The target is a bacterial UspA domain-containing protein.

Target sequence: MAATKVLVPYNFTTQEEKALDFVINTFSQVKEAKITLFNAYPALPSVDMSASPELSKMKGPIASLSKELTEREEALKSVRQYLLDNGFDEDRVDYVFKERKKSVAEEIADLVTNGHYRVVVLSRQPVKVTRLFGRGVHAKLLSTLKNITICIAT

Starting nanobody, numbered sequentially like the target: DVQLVESGGGLVQAGGSLRVSCAASGRKLSRNDRGWFRQAPGKEREFVAAINGVGGSTYYADSVKGRFTISRDSAKNTVYLQMNSLKPEDTAVYYCAAPRVPLLEELDEPDAYHYWGQGTQVTVSS

A model of the two together, with the target as the first chain:
Amino acid sequence: MAATKVLVPYNFTTQEEKALDFVINTFSQVKEAKITLFNAYPALPSVDMSASPELSKMKGPIASLSKELTEREEALKSVRQYLLDNGFDEDRVDYVFKERKKSVAEEIADLVTNGHYRVVVLSRQPVKVTRLFGRGVHAKLLSTLKNITICIAT
Amino acid sequence: DVQLVESGGGLVQAGGSLRVSCAASGRKLSRNDRGWFRQAPGKEREFVAAINGVGGSTYYADSVKGRFTISRDSAKNTVYLQMNSLKPEDTAVYYCAAPRVPLLEELDEPDAYHYWGQGTQVTVSS
């Protein structure tokens, strides 16, 4: 049987615990289901420290941002381990941790298309994001992707 | 199958120091973020401090910043809260908590934490 690829964009909020519960309850016993956790992180500033004395003073803040990215990837690995502890075999869960070069919605859409994912599992979006910008990640994905199942866990 | 046990509470005079501990049993908590919360009689449970399980980044409520220090002994699966310059207002039951998965935001939200200990009483006399 062909593997069913499930993409789980994950941004470390309490809302996303609902998505994890759905994934565990729905797919843990489905041996052909493979889960990919996905986080697109913002790029670190690119700064030439030798260009001026003011830029040299940024070494501490830049090191702090690099530490935050390391902690973010380790947190994503811990979420993978949580799924493994809740019924998934080691070869059924992987993760993608990459620099965001476009909107988060566009990064998700690209990964779905290029990776041939059949299911995307999302959590509820904050109301303020939807109100202020008119469209959130969910609306963008619905308008862009075809022939995919999108689950929204609330 | 996950249990958090606080210890080290007690009675101390204002200006004194006390260290409370939070030991975890069970192996299902990877990366072991820990939060300390407290609850005084008649008040809501409030955030005190948290430590990230991997990088060890620490976070403090404004009311305790500079006086309290959270630290971790990964070998013992134990988190400590060192409380210095104690005030009568610090009197509360202190609770240890852990989430199911790592928190990068909302560390001060009690609803983000799934596992809770029974608490240890800290009393600061004037």
């Amino acid at each position: 049987m062909a593997a069913t690829k499930v993409l789980v964009p994950y941004n470390f909020t309490t809302q996303e615990e609902k998505a994890l519960d759905f994934v565990i309850n729905t797919f843990s016993q489905v041996k052909e289901a493979k889960i990919t956790l996905f986080n697109a992180y913002p790029a670190l500033p690119s700064v030439d420290m030798s260009a001026s004395p003011e830029l040299s003073k940024m070494k501490g803040p830049i090191a702090s941002l690099s530490k935050e990215l390391t902690e973010r990837e380790e947190a994503l690995k811990s979420v993978r381990q949580y799924l493994l502890d809740n019924g998934f075999d080691e070869d059924r869960v992987d993760y993608v941790f990459k620099e965001r070069k476009k909107s988060v919605a566009e990064e998700i859409a690209d990964l779905v298309t290029n990776g041939h994912y059949r299911v995307v599992v999302l959590s509820r979006q904050p109301v303020k994001v939807t109100r202020l910008f008119g469209r959130g990640v969910h609306a963008k994905l619905l308008s862009t992707l075809k022939n995919i199942t999108i689950c929204i866990a609330t | 199958d996950v249990q958090l046990v606080e210890s080290g509470g007690g009675l101390v005079q204002a200006g004194g120091s006390l260290r409370v501990s939070c030991a975890a049993s069970g192996r299902k908590l990877s990366r072991n973020d820990r939060g300390w919360f407290r609850q005084a009689p008649g008040k809501e449970r409030e955030f005190v401090a948290a430590i990230n399980g991997v990088g060890g980044s620490t976070y403090y409520a404004d009311s305790v910043k500079g006086r309290f220090t959270i630290s971790r002994d990964s070998a013992k699966n134990t988190v400590y809260l060192q409380m210095n310059s104690l005030k009568p207002e610090d009197t509360a039951v202190y609770y240890c908590a852990a989430p199911r998965v790592p928190l990068l935001e909302e560390l001060d939200e009690p609803d983000a934490y799934h596992y809770w200990g029974q608490g240890t009483q800290v009393t600061v006399s004037s």

All structures and binding changes here are computed predictions, and none has been checked by measurement.

## Mutant 1

The E106G+A112N change, in the binder's CDR3, is predicted to hurt binding. E106 hydrogen-bonds to target T14, including its backbone, while A112 only grazes target T14 and E17. Glycine cannot supply side-chain bonds, but the mutant has no reliable placement, and neither mutation can be singled out.

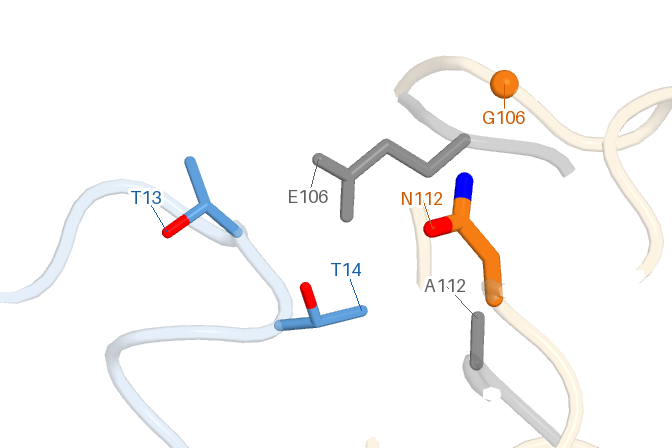
E106G+A112N near target T13 and T14, with old side chains gray, new ones orange and target residues blue. Here and below, any dashes link polar atoms that lie close in one sampled model; some don't hold up in repeat predictions, and the text doesn't count them.

## Mutant 2

For N52S+V101L+E106Q, predicted affinity rises. CDR2 position 52 makes no stable contact either way. In CDR3, L101 keeps valine's contacts with target L20 and Y82 but trades V79 for E17, and Q106 preserves the hydrogen bonds to target T14 without a charge. Longer hydrophobic reach may help, though the credit cannot be divided. This becomes the running best.

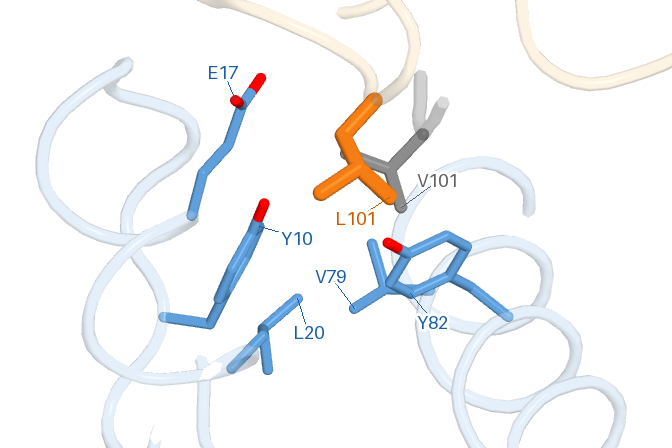
V101L among target Y10, E17, L20, V79 and Y82.

## Mutant 3

Variant L101I is predicted to be affinity-lowering. Isoleucine meets the same target residues as leucine: E17, L20 and Y82. The contacts leave the loss unexplained, but branching closer to the backbone may fit this site less well.

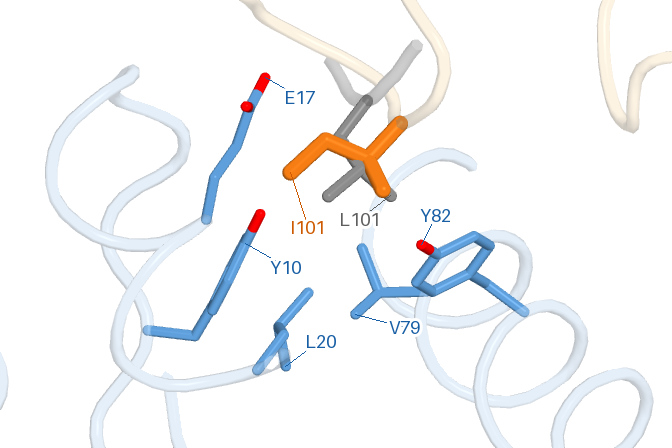
L101I among target E17, L20, V79 and Y82.

## Mutant 4

The L103E change in CDR3 is expected to hurt binding greatly. Leucine rests against target T13 and T14, whereas glutamate only skims them and F12, and the binder shifts position. Threonines offer methyl groups as well as hydroxyls, so this patch probably prefers a hydrophobic cover to a charge.

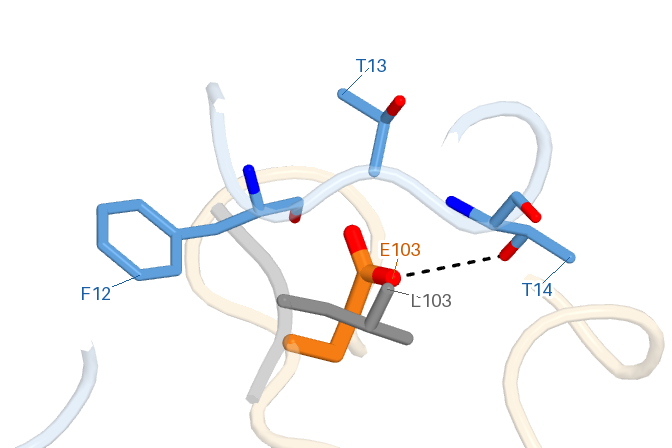
L103E beside target F12, T13 and T14.

## Mutant 5

For K28P+L101I, modelled affinity falls. CDR1 position 28 has no stable contact before or after. I101 keeps target E17, L20 and Y82 and adds Y10, yet the result echoes L101I alone. An extra contact need not mean a better fit.

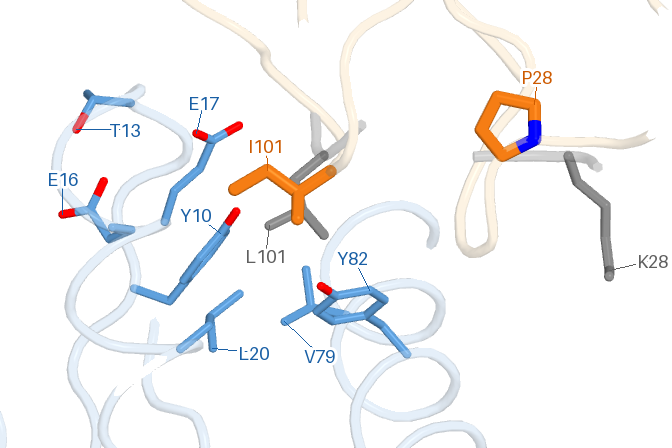
K28P+L101I, shown with target Y10, E17, L20 and Y82.

## Mutant 6

Variant P102G+L103A+Q106D is predicted to be strongly affinity-lowering. In the running best, P102 touches target A75, L103 covers T13 and T14, and Q106 hydrogen-bonds to T14. The mutant cannot be placed reliably. Shrinking three side chains while loosening the backbone plausibly undermines CDR3.

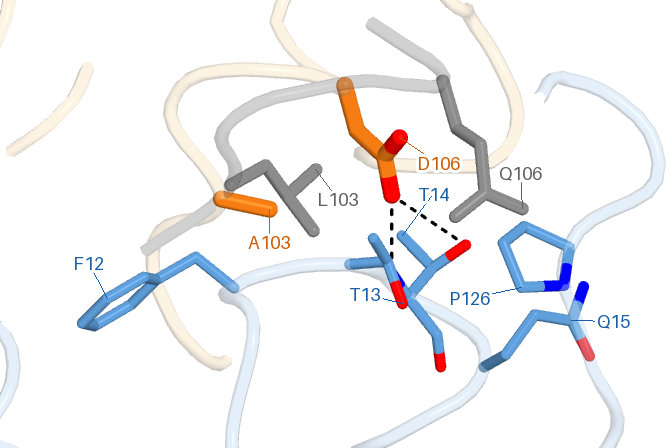
L103A and Q106D near target F12, T13, T14 and Q15.

## Mutant 7

The Q106G change is computed to be roughly neutral for binding. Glycine gives up the hydrogen bonds and packing with target T14, so these apparently add little, perhaps because water makes similar bonds. This casts suspicion on A112N in mutant 1, although the background differs. The running best keeps Q106.

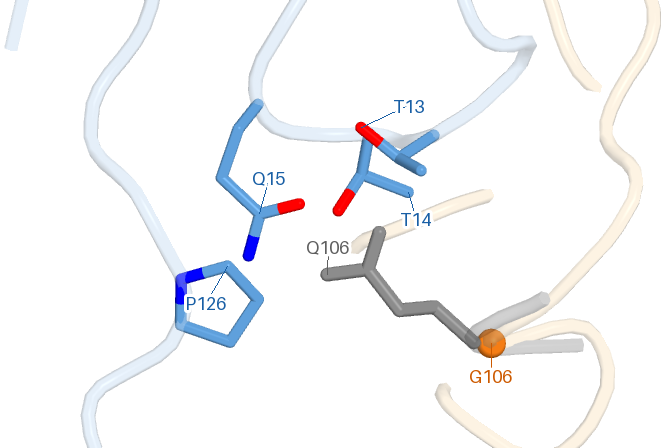
Q106G near target T13, T14 and Q15.

## Mutant 8

For G55V+L103G, predicted affinity falls sharply. G55 in CDR2 only brushes target E68, while L103 covers T13 and T14. No dependable binding geometry emerges. Removing leucine's side chain is a likely cause, though valine may also strain CDR2.

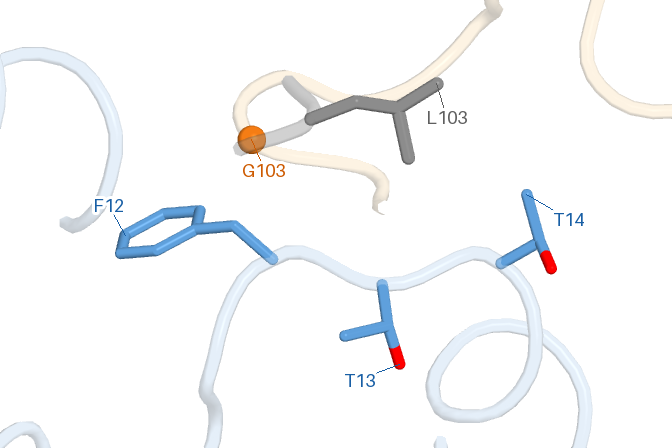
L103G near target F12, T13 and T14, with the mutant overlaid on the earlier design's pose.

## Mutant 9

Variant V54Y+G55K+L103T is modelled as strongly affinity-lowering. Beforehand, V54 leans on target R72, G55 grazes E68 and L103 covers T13 and T14. The mutant's placement is uncertain. Larger CDR2 residues may crowd the target helix, and threonine offers less hydrophobic surface than leucine.

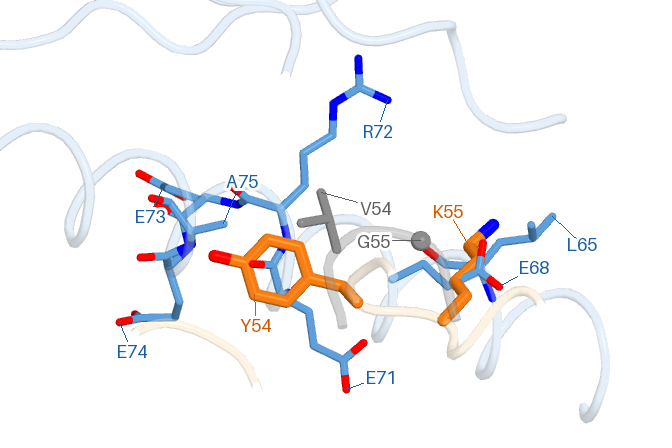
V54Y+G55K near target E68, E71 and R72, with the mutant overlaid on the earlier design's pose.

## Mutant 10

The V54D+G56V+R100L change is predicted to hurt binding severely. V54 touches target R72, G56 has no stable partner, and R100 in CDR3 forms a salt bridge with target E17 while lying against Y82. The mutant finds no reliable pose. Leucine cannot replace that charge pairing, but the CDR2 mutations may contribute too.

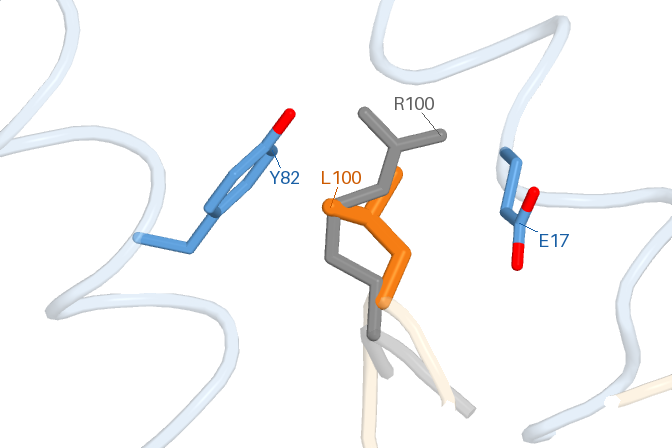
R100L beside target E17 and Y82.

## Mutant 11

For S52Q, computed affinity rises. Neither serine nor glutamine makes a stable target contact, but nearby binder V54 gains packing against target E71. The benefit may therefore be indirect, through the shape of CDR2. S52Q joins the running best.

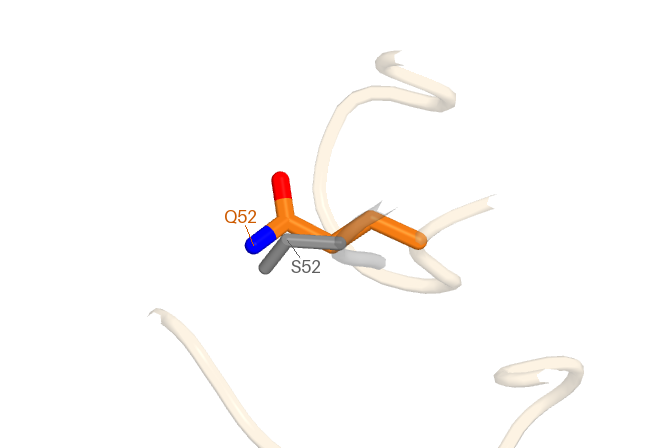
S52Q, with no target residue close enough to draw.

## Mutant 12

Variant R27Y+L101R+L104H is predicted to be strongly affinity-lowering. R27 in CDR1 only grazes target D85. L101 now sits against target V79 and Y82, and L104 against F12 and R72, with a backbone hydrogen bond to F12. The mutant has no trustworthy pose, plausibly because charged or polar groups replace two hydrophobic anchors.

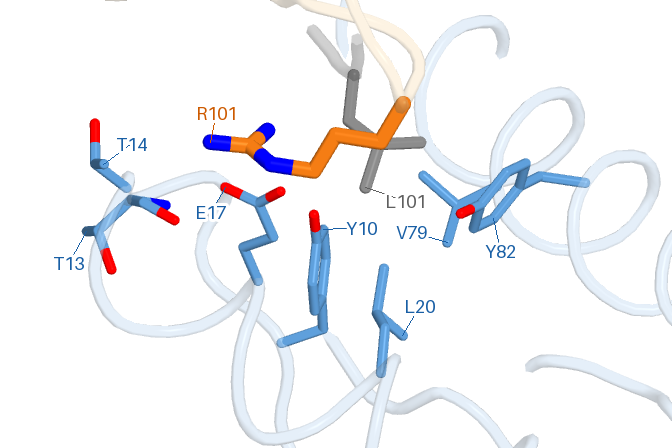
L101R among target E17, L20, V79 and Y82.

## Mutant 13

The L101I change, repeated with Q52 present, is expected to hurt binding greatly. Leucine contacts target V79 and Y82, whereas the isoleucine mutant cannot be placed dependably. The larger penalty is unexplained, but again side-chain shape seems to matter.

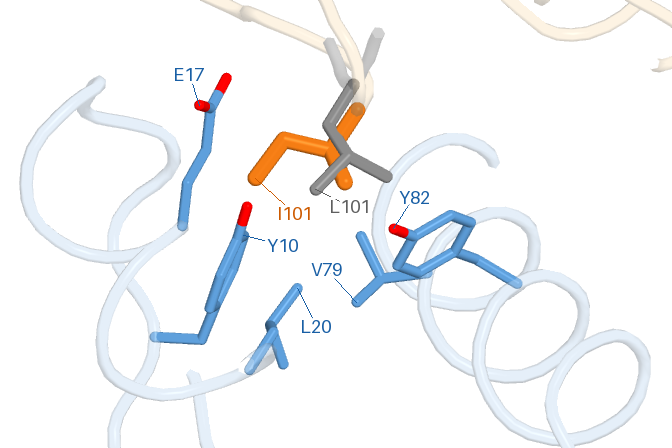
L101I near target Y10, L20, V79 and Y82.

## Mutant 14

For L103Q+E105D in CDR3, predicted affinity falls steeply. Leucine's packing against target T13 gives way to glancing contacts with F12, T13, T14 and E17. Position 105 loses its light touch on target F12, and binder Q106 loses its T14 packing and Q15 hydrogen bond. Even an uncharged polar residue seems a poor substitute at 103, though E105D may share responsibility.

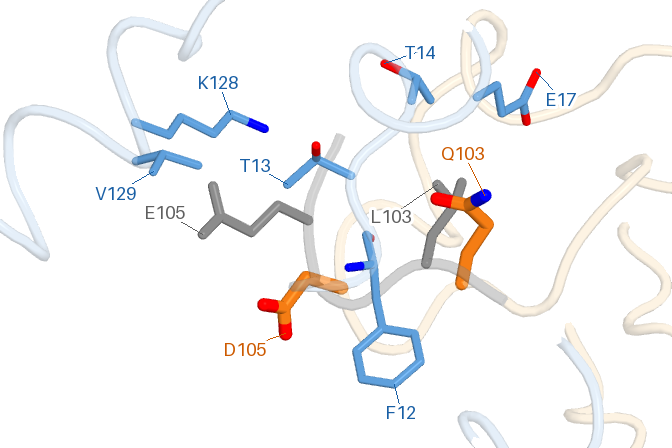
L103Q+E105D near target F12, T13, T14 and E17.

## Mutant 15

Variant G55R+L103S is computed to be strongly affinity-lowering. G55's backbone hydrogen bond to target E71 is replaced by packing and a salt bridge with E68, but the arginine also approaches positively charged target R72. S103 loses target T13 and only skims F12, while binder E105 takes over the T14 hydrogen bonds from Q106. The new salt bridge apparently cannot offset these disruptions.

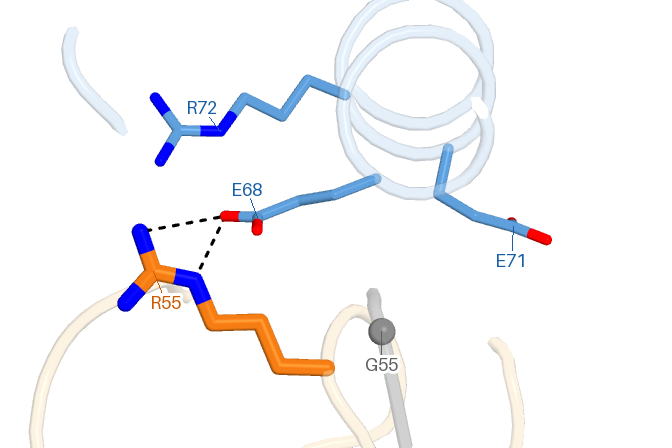
G55R beside target E68, E71 and R72.

## Mutant 16

The P110L+H114N change in CDR3 is predicted to help binding. Position 110 has no stable target contact either way, and N114 gains only a faint one with target E17. Elsewhere, binder P102 gains packing against target F12, and L103 against T14. One or both mutations may help seat the loop, and both join the running best.

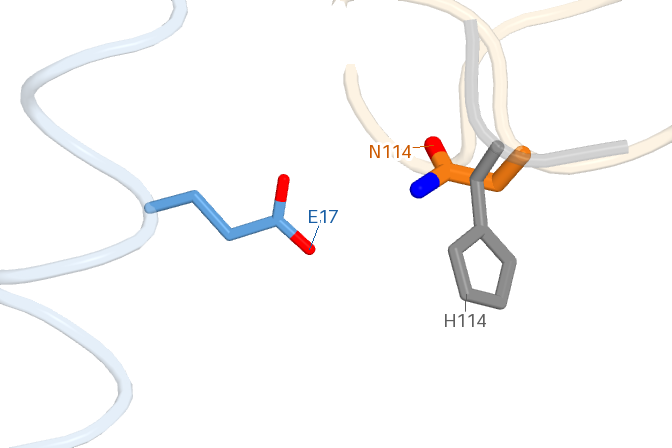
H114N near target E17.

## Mutant 17

For V54I+P102G+L104I, modelled affinity falls sharply. Beforehand, V54 lies against target E71 and R72, P102 against F12 and A75, and L104 against F12 and R72, with its backbone bond to F12. No reliable pose remains. Losing proline's rigidity or altering either branched side chain could spoil the fit.

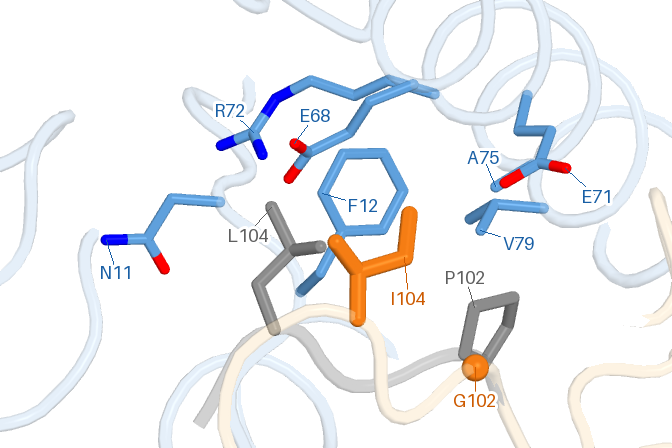
P102G and L104I near target F12, R72 and A75.

## Mutant 18

Variant N32K+L101I+A112N is predicted to be strongly affinity-lowering. N32 in CDR1 has no stable partner, L101 contacts target E17 and Y82, and A112 grazes T14. The mutant's placement is unresolved. L101I is a likely contributor given its earlier results, but the other mutations are never tested alone.

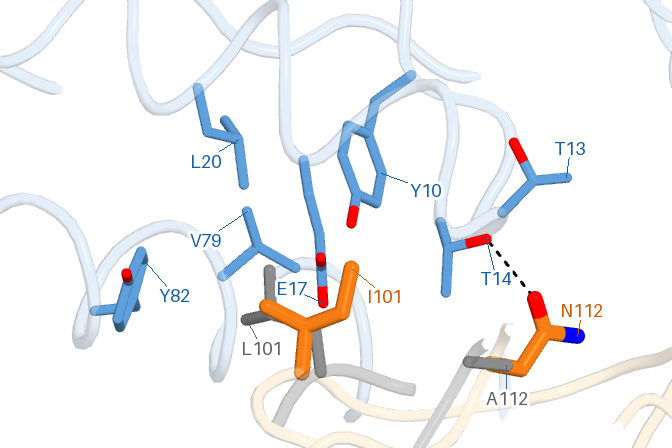
L101I and A112N near target T14, E17 and Y82.

## What the target wants

The overall best is mutant 16, which carries N52Q+V101L+E106Q+P110L+H114N. It is predicted to bind far better than the starting nanobody, with a confidently modelled interface.

Final sequence: DVQLVESGGGLVQAGGSLRVSCAASGRKLSRNDRGWFRQAPGKEREFVAAIQGVGGSTYYADSVKGRFTISRDSAKNTVYLQMNSLKPEDTAVYYCAAPRLPLLEQLDELDAYNYWGQGTQVTVSS

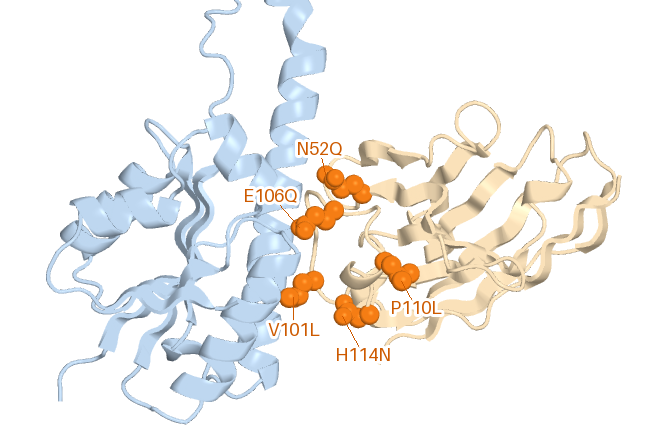
The final complex, with the target pale blue, the binder pale orange and side chains that differ from the start as orange spheres.

The predictions favor an interface carried by binder positions 100 to 104. Arginine at 100 pairs with target E17 and lies against Y82. A hydrophobic run follows: leucine at 101 against target E17 and Y82, proline at 102 against F12 and A75, and leucines at 103 against T13 and T14 and at 104 against F12 and R72. The evidence is firmest at 101 and 103, since 100, 102 and 104 change only in combinations.

Alongside, the models place a compact V54 against target E71 and R72, with G55's backbone and binder R31 also engaging E71. Binder Q106 bonds to target T14 and Q15, although glycine is tolerated there in an earlier background. Glutamine at 52 and the L110 and N114 pair are favored despite little direct contact, probably through loop positioning.

The predictions argue against isoleucine at 101, small or polar residues at 103, and combinations that remove R100, P102 or L104. They favor preserving the shape of this hydrophobic core and seeking gains in the residues that support it.